# Designing a minibinder against a bacterial GTP pyrophosphokinase

This site on a bacterial GTP pyrophosphokinase poses a problem of mixed chemistry. Acidic, basic and aromatic side chains lie close together, bordered by loops rich in proline and lysine. A binder must cover the nonpolar surface without leaving the neighboring charges short of partners.

Target sequence: MNSSNPISLTSRFGDALVLANQLHAHQFRKGSPVPYISHLLGVTALVLEMGGNEDEAIAALLHDAVEDQGGMETLAIIESKFGQTVAALVMACSDSTTMPKPPWEQRKQKHLQKMRQVCLSVLKISLADTLHNARTIEIDLRRHGEEIWQKFNRGKSGIVWYYQSLWDIYQDRNPNAWSNELIEIIDDWRYGKL

Starting binder, 87 residues: QIDKMDQKIVDALEDLAEELEGKEDAEEAAEAVASFIAYYKNGDDIDEEELKELFEILEDFFGDDDDNFDELKELLEEDDYDDYFGR

Here is the predicted structure of the unmutated complex.
Amino acid sequence: MNSSNPISLTSRFGDALVLANQLHAHQFRKGSPVPYISHLLGVTALVLEMGGNEDEAIAALLHDAVEDQGGMETLAIIESKFGQTVAALVMACSDSTTMPKPPWEQRKQKHLQKMRQVCLSVLKISLADTLHNARTIEIDLRRHGEEIWQKFNRGKSGIVWYYQSLWDIYQDRNPNAWSNELIEIIDDWRYGKL
Amino acid sequence: QIDKMDQKIVDALEDLAEELEGKEDAEEAAEAVASFIAYYKNGDDIDEEELKELFEILEDFFGDDDDNFDELKELLEEDDYDDYFGR
């Protein structure tokens, strides 16, 4: 292994911040007045804390950009501005959206199968995304109690199943301090011991 | 059993099934609706291309002027709270 140097962010990262904000300017976290960029910034911070390089950090900022209708135009913009590596990471973070969408459990089983095979860069972004969402749920649970599970169509059991299934993949493929935090949160959902 | 969003989709499909009982040349559309209901209600796996083909059958039959079909389309496009936190 080469000597370890601090991760260096260039003006490319600044350009990615601007683009992410422009693309998501009118979007909010589900059921909340919180601007969506809050989630993207949180995921990106986690990716950097995990030791991610600039391409991974840019991909984290933009990882939801392709999911919308017309996503291939956005992917072309990302490739033009940030290069093929970033575009490939963003595309790999994106699930294909069909119309009509299949049932939720089928979509999640497909996503889980994909996460078993993606490169470690995509897995890192996936873990950051999952952990950021888990922290949001955990805060909401601590503030409002078990009633929060009523907001989920699949309830507590469905959400625990999905997050546990993701954690099983992270633990198998690349365990780290962040996957350790994730399982502690999931265990709090199960047992209420945090 | 069946979650709240899937139940809303099933309810919309059942409204379409009832509508189809009174219509000429509706056999293929009725079969498509029944197949949709089975996938959402029973949790059957579905080939995404087959689901698209079933939807196209309904589009061809109902077109743009049917309130019940418009409701189904809106439900199938709606972001689910679980999807927002399940990525």
């Amino acid at each position: 292994m080469n000597s370890s140097n601090p991760i260096s962010l260039t003006s490319r990262f600044g350009d990615a911040l601007v683009l992410a904000n422009q693309l998501h300017a009118h979007q909010f976290r589900k059921g909340s007045p919180v601007p969506y960029i809050s989630h993207l910034l949180g995921v990106t911070a986690l990716v950097l804390e995990m030791g991610g390089n600039e391409d991974e950090a840019i991909a984290a900022l933009l990882h939801d950009a392709v999911e919308d209708q017309g996503g291939m135009e956005t992917l072309a913009i990302i490739e033009s501005k940030f290069g093929q590596t970033v575009a490939a990471l963003v595309m790999a973070c994106s699930d294909s959206t069909t119309m009509p969408k299949p049932p939720w459990e089928q979509r999640k089983q497909k996503h889980l199968q994909k996460m078993r095979q993606v490169c470690l860069s995509v897995l890192k972004i996936s873990l950051a995304d999952t952990l950021h969402n888990a922290r949001t749920i955990e805060i909401d649970l601590r503030r409002h109690g078990e009633e929060i599970w009523q907001k989920f169509n699949r309830g507590k059991s469905g959400i625990v199943w999905y997050y546990q299934s993701l954690w099983d993949i992270y633990q198998d493929r690349n365990p780290n301090a962040w996957s350790n935090e994730l399982i502690e949160i999931i265990d709090d959902w199960r047992y209420g011991k945090l | 059993q069946i979650d709240k969003m899937d139940q809303k989709i099933v309810d919309a499909l059942e409204d379409l099934a009832e509508e189809l009982e009174g219509k000429e040349d509706a056999e293929e559309a009725a079969e498509a609706v029944a197949s949709f209901i089975a996938y959402y209600k029973n949790g059957d796996d579905i080939d995404e291309e087959e689901l698209k083909e079933l939807f196209e059958i309904l589009e061809d039959f109902f077109g743009d002027d049917d309130d019940n079909f418009d409701e189904l389309k809106e439900l199938l496009e709606e972001d689910d709270y679980d999807d927002y936190f399940g990525r």

All structures and effects on binding described here are computed, and none is measured. Each candidate is made from, and compared with, the best design so far, called the reference. The first reference is the starting binder, which has no reliably modelled position on the target.

## Binder helices 1, 2, 3 and 5

Y40I is predicted to weaken binding. It trades an aromatic ring and hydroxyl in binder helix 2 for a branched aliphatic group. Neither version docks convincingly, so no particular contact accounts for the result.

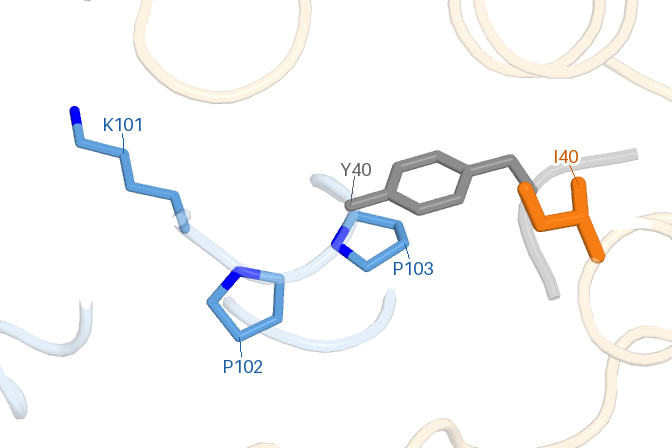
Y40I near target Lys101, Pro102 and Pro103, with the old side chain gray, the new one orange and target residues blue, as in all close-ups. Here and below, any dashes link polar atoms that lie close in one sampled model; a bond that most other predictions lack is treated as absent in the text.

D82N, which removes a negative charge from binder helix 5 while keeping the residue's shape, gives a poorer predicted binder. Its placement on the target remains uncertain.

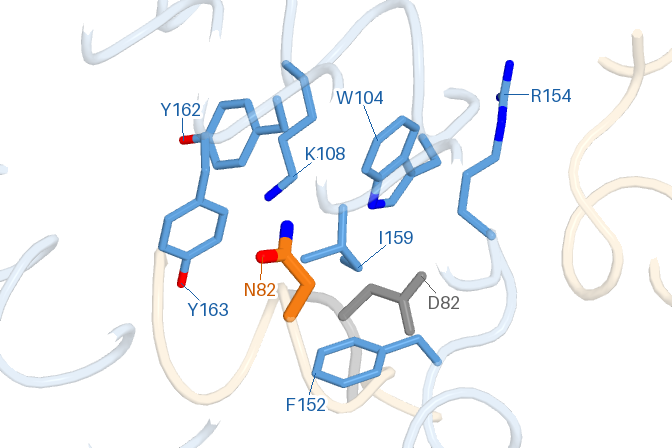
D82N with target Trp104, Lys108, Phe152 and Arg154.

D82F is also predicted to be deleterious, again without a dependable pose. Both a neutral amide and an aromatic ring thus trail aspartate, which suggests that its charge may be useful.

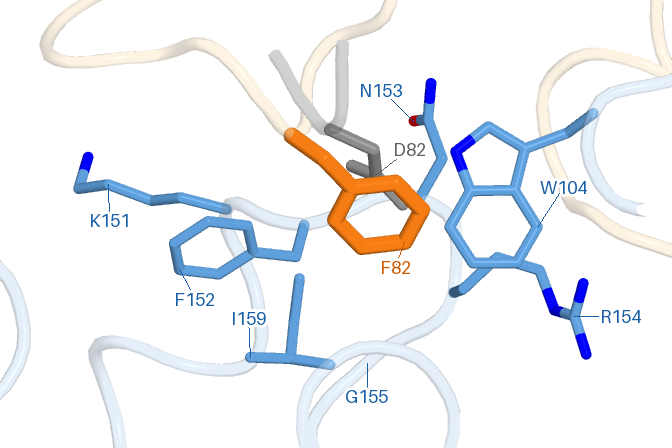
D82F with target Trp104, Phe152, Asn153 and Arg154.

Together, Y40F, E48S, F55W and D79L are predicted to diminish binding. They remove a hydroxyl and two carboxylates from the binder and enlarge a ring, but the docking is unresolved and their effects cannot be separated. The starting binder remains the reference.

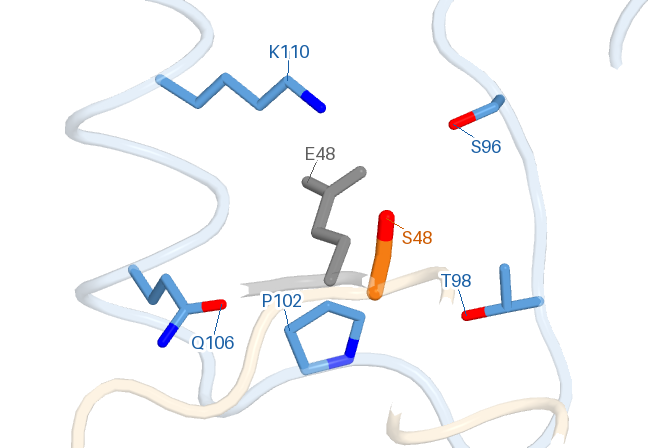
E48S with target Pro102, Gln106 and Lys110.

M5W with F85Y is predicted to strengthen binding, and a well-defined complex emerges. In binder helix 1, Trp5 rests against target Asn153 and Arg154. In helix 5, Tyr85 lies against target Arg29 and Thr136, and hydrogen bonds to Asp140 and, through a backbone group, to Arg29. Tyrosine's added hydroxyl plausibly suits these polar surroundings, although either mutation could drive the gain. Both enter the reference.

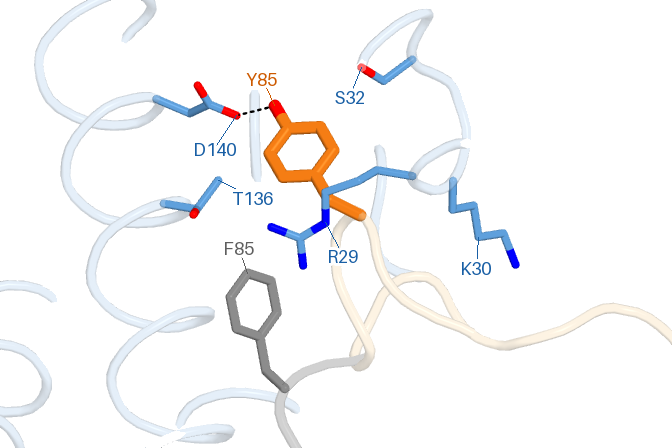
F85Y with target Arg29, Thr136 and Asp140, the old binder superimposed on the new pose.

With E48N, predicted binding is weaker, and the mutation is dropped. Glu48, in binder helix 3, lies against target Pro102 and forms a salt bridge with Lys110. The shorter, neutral asparagine cannot supply that ion pair, which may be why the pose becomes uncertain again.

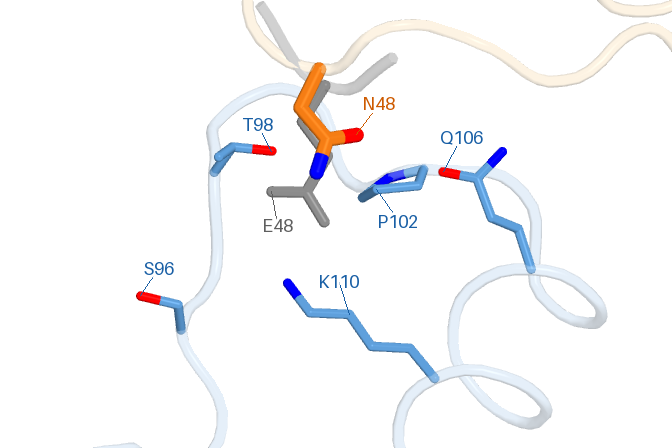
E48N with target Pro102 and Lys110.

## The binder's C-terminal region and the target's basic loops

Y84E is predicted to boost binding and is retained. Binder Tyr84 touches target Phe152 and hydrogen bonds to Asp140, whereas Glu84 lies along target Arg29 and Lys30 and forms a salt bridge with Arg29. An acid appears well matched to this basic loop. The interface also rearranges: binder Tyr40, Asp80 and Tyr81 gain hydrogen bonds to the target's Lys101 backbone, Asn153 and Lys151, respectively, while binder Asp83 loses its salt bridge with target Lys108.

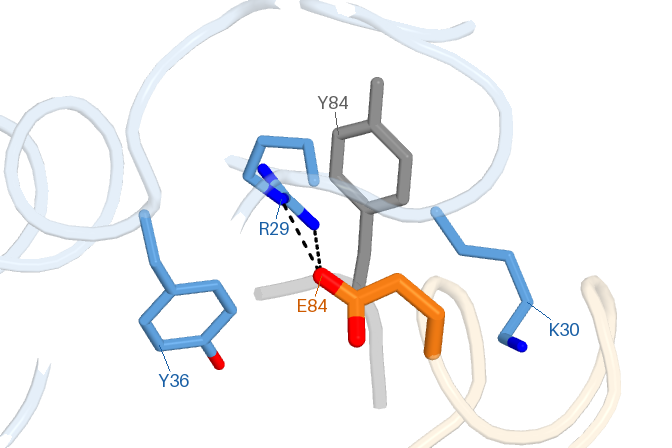
Y84E with target Arg29, Lys30 and Tyr36, the old binder superimposed on the new pose.

The combination of W5K, E71K, D80T and G86A is a better predicted binder and becomes the reference. In the binder's tail, Ala86 keeps glycine's backbone hydrogen bond to target Lys108 and adds packing against Trp104 and Tyr162, while binder Arg87 gains hydrogen bonds to target Tyr36 and Lys108.

Binder Lys5 still touches target Asn153 but sits near the like-charged Lys101. Binder Thr80 gives up aspartate's hydrogen bond to target Asn153 and salt bridge with Arg154, and binder position 71 has no lasting contact before or after. The methyl group of Ala86 is a plausible source of the gain, but it is not tested alone.

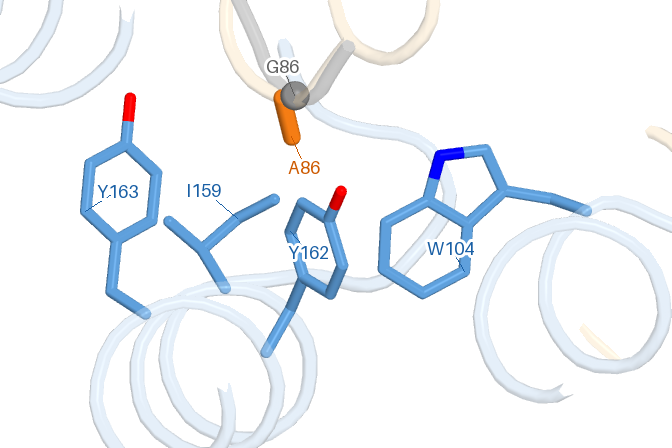
G86A with target Trp104, Ile159, Tyr162 and Tyr163.

## The target's proline-rich loop and neighboring surfaces

K5Y with L76W is predicted to be neutral and is not adopted. Binder Tyr5 replaces a close approach of like charges with packing on target Lys101. In binder helix 4, Trp76 extends leucine's contact with target Met99 and Pro100 to Lys101. Losses may offset these gains, including the salt bridge between binder Asp79 and target Lys101.

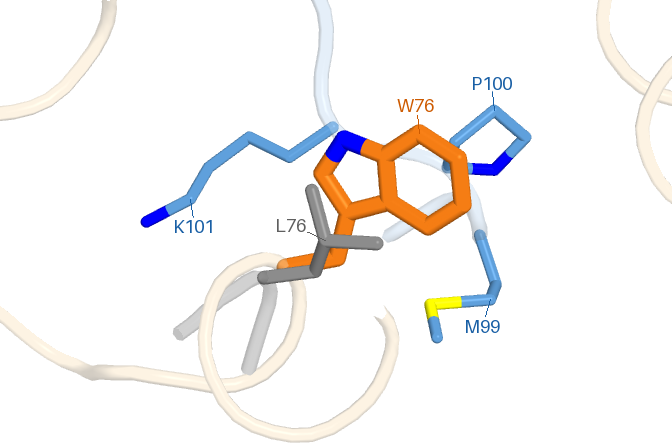
L76W with target Met99, Pro100 and Lys101.

Y40D, L51V, F55V and R87H together are predicted to weaken binding sharply. The pose shifts, binder position 40 leaves target Pro103, and position 55 leaves Met99 and Pro100. Binder Val51 touches target Met99 instead of Pro100. Binder His87 hydrogen bonds to target Glu67 and Asp129 but lacks arginine's salt bridges with Asp64, Glu67 and Asp68. Losing both aromatic packing and a long cationic side chain probably contributes, in unknown proportions.

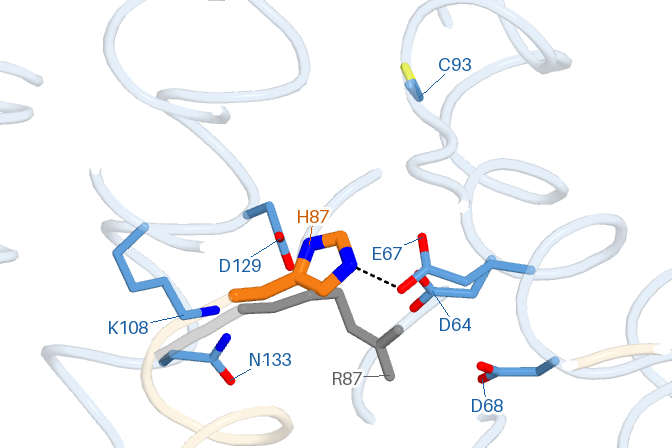
R87H with target Asp64, Glu67, Asp68 and Asp129.

Predicted binding is also much weaker with L51W, F55E, E77A and T80Y, and no reliable pose survives. In the reference, binder Leu51, Phe55 and Glu77 cover the target's Met99–Pro100 segment, while Thr80 only grazes Lys30 and Asn153. Tryptophan may crowd that nonpolar segment and Glu55 would bring a charge to it, but no single cause is isolated.

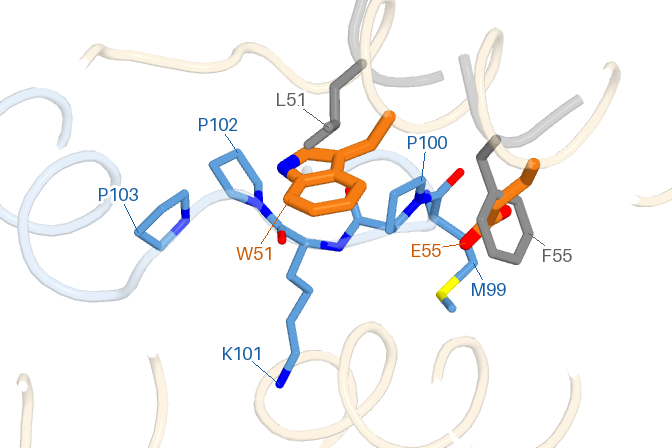
L51W and F55E with target Met99 through Pro103, the variant superimposed on the earlier design's pose.

Y39W leaves predicted binding essentially unchanged, so tyrosine stays. In binder helix 2, Tyr39 lies against target Pro103 and Gln106 and hydrogen bonds to the latter, whereas Trp39 makes no persistent contact. The contacts do not explain the even result, though it suggests that those of Tyr39 are dispensable.

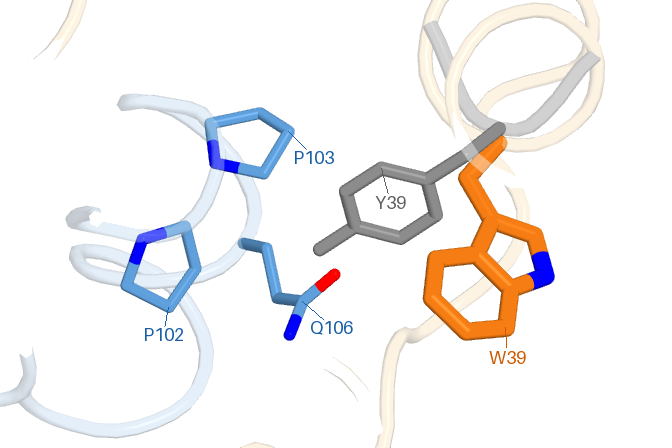
Y39W with target Pro102, Pro103 and Gln106.

K4F with A86Y is predicted to be strongly deleterious, and the binder's placement becomes uncertain. Phenylalanine cannot make the hydrogen bond from binder Lys4 to the backbone of target Gln150. Tyrosine may be too large for the space that binder Ala86 occupies beside target Trp104 and Tyr162. Either could be responsible.

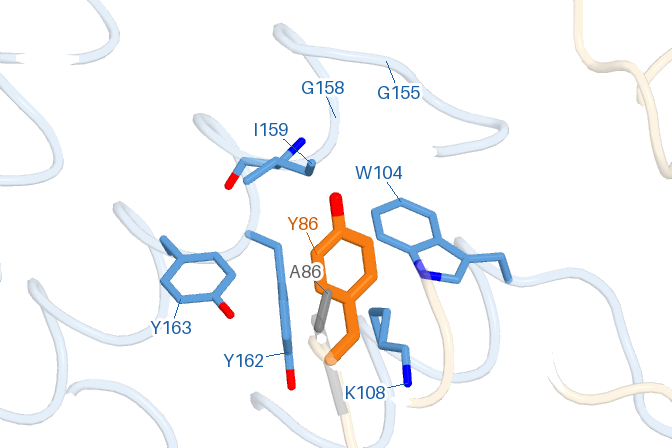
A86Y with target Trp104, Lys108, Ile159 and Tyr162.

E48D with D83N yields a far poorer predicted binder. Binder Asp48 keeps the salt bridge with target Lys110 but no longer packs against Pro102. Binder Asn83 exchanges aspartate's salt bridges with target Lys101 and Arg107 for a hydrogen bond to Arg107, and the binder's N-terminal region loses contacts too. Reach at position 48, charge at position 83, or both may matter.

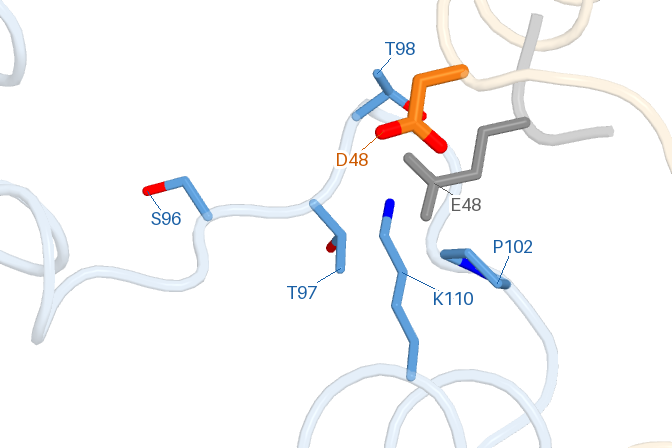
E48D with target Thr98, Pro102 and Lys110.

E78L is predicted to diminish binding and is likewise set aside. In the loop after binder helix 4, Glu78 makes a backbone hydrogen bond with target Lys101, which Leu78 merely brushes. Binder Lys5 also leaves target Asn153 and approaches the like-charged Arg107. The effect may be indirect, through a change in how the loop sits.

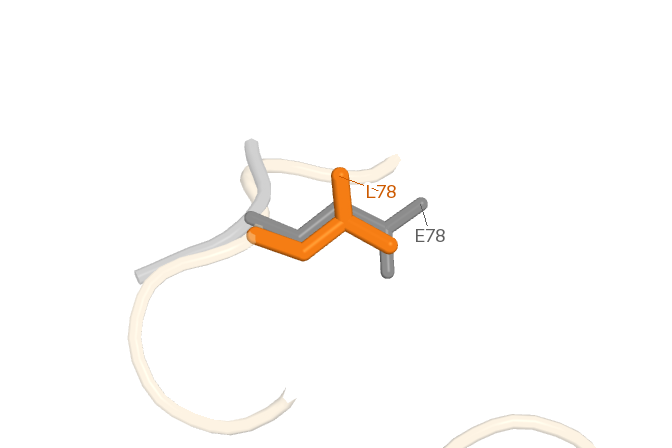
E78L, with no target residue near enough to be drawn.

L51A is predicted to be beneficial and joins the reference. Like leucine, binder Ala51 touches target Pro100. Binder Tyr39 now reaches target Pro102, binder Asp3 and Asp6 engage target Trp104, and binder Lys5 is no longer close to target Lys101. Some packing is lost at binder Asp82 and Tyr85, but the smaller side chain may let the helices settle better around the proline-rich loop.

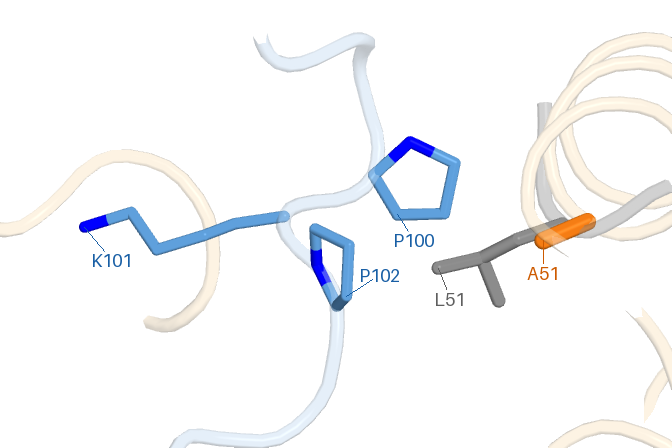
L51A with target Pro100, Lys101 and Pro102.

## The binder's N-terminal region and target Asn153–Arg154

Q1E is predicted to be neutral, and glutamine is kept. Either binder residue makes a backbone hydrogen bond with target Arg154. The added negative charge forms no salt bridge, consistent with the side chain mattering little here.

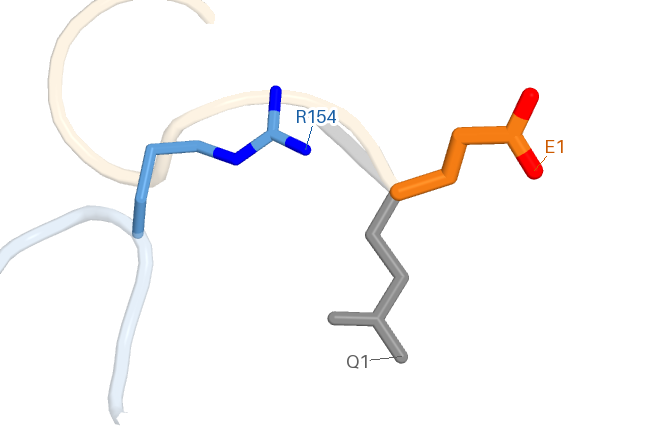
Q1E with target Arg154.

With K5L, predicted binding is stronger, and the mutation is kept. Binder Lys5 packs against target Asn153, whereas Leu5 only skims Asn153 and Lys101. Binder Asp82 gains a hydrogen bond to target Trp104 and loses one to the Arg154 backbone. The direct contacts do not explain the improvement. Removing a positive charge near a basic surface may help, although tyrosine at this position brought no net gain when paired with L76W.

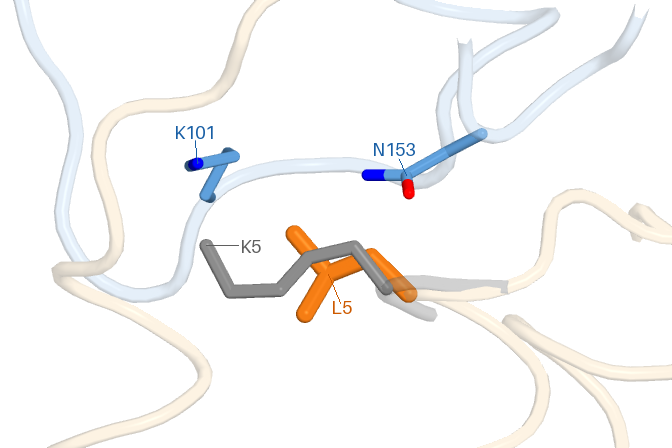
K5L with target Lys101 and Asn153.

## The resulting interface

The K5L candidate is the best design overall, with a confidently modelled interface and far stronger predicted binding than the start. Its net mutations are M5L, L51A, E71K, D80T, Y84E, F85Y and G86A.

Final binder: QIDKLDQKIVDALEDLAEELEGKEDAEEAAEAVASFIAYYKNGDDIDEEEAKELFEILEDFFGDDDDNFDKLKELLEEDTYDDEYAR

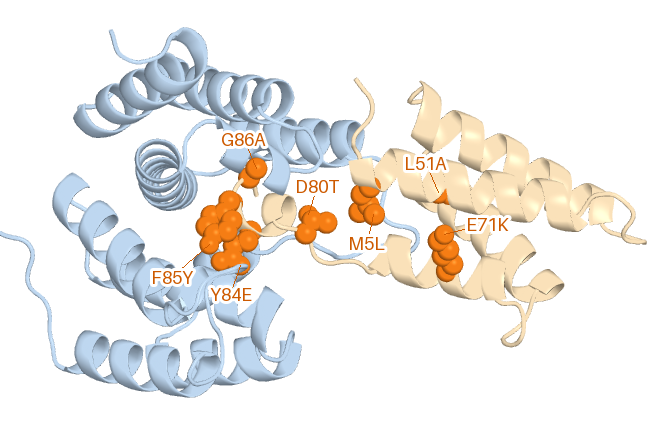
The whole final complex, with the target pale blue, the binder pale orange and side chains that differ from the start as orange spheres.

## What the target wants from a binder

The predictions favor acids opposite the target's basic residues: binder Glu84 at target Arg29, Glu48 at Lys110 and, on less direct evidence, Asp83 at Lys101 and Arg107. Binder Asp82 is favored beside target Trp104 and Asn153. The target's acidic Asp64 and Glu67 appear to call for the opposite charge, supplied by binder Arg87.

On the target's Met99–Pro103 loop, the models favor nonpolar cover from binder Phe36, Tyr40, Phe55 and Leu76, with a small alanine at position 51. Binder Tyr85 lies against target Arg29, Lys30, Asn133 and Phe152, and Ala86 fits beside target Tyr162. At binder position 5, leucine is preferred to lysine, while positions 1 and 39 tolerate the substitutions tried.

The predictions disfavor neutralizing binder positions 48 and 82, or placing isoleucine at 40 or leucine at 78. Evidence from combined mutations also cautions, less firmly, against bulky rings at binder positions 51 and 86, acids at 40 and 55, and losing the charge at 83 or 87.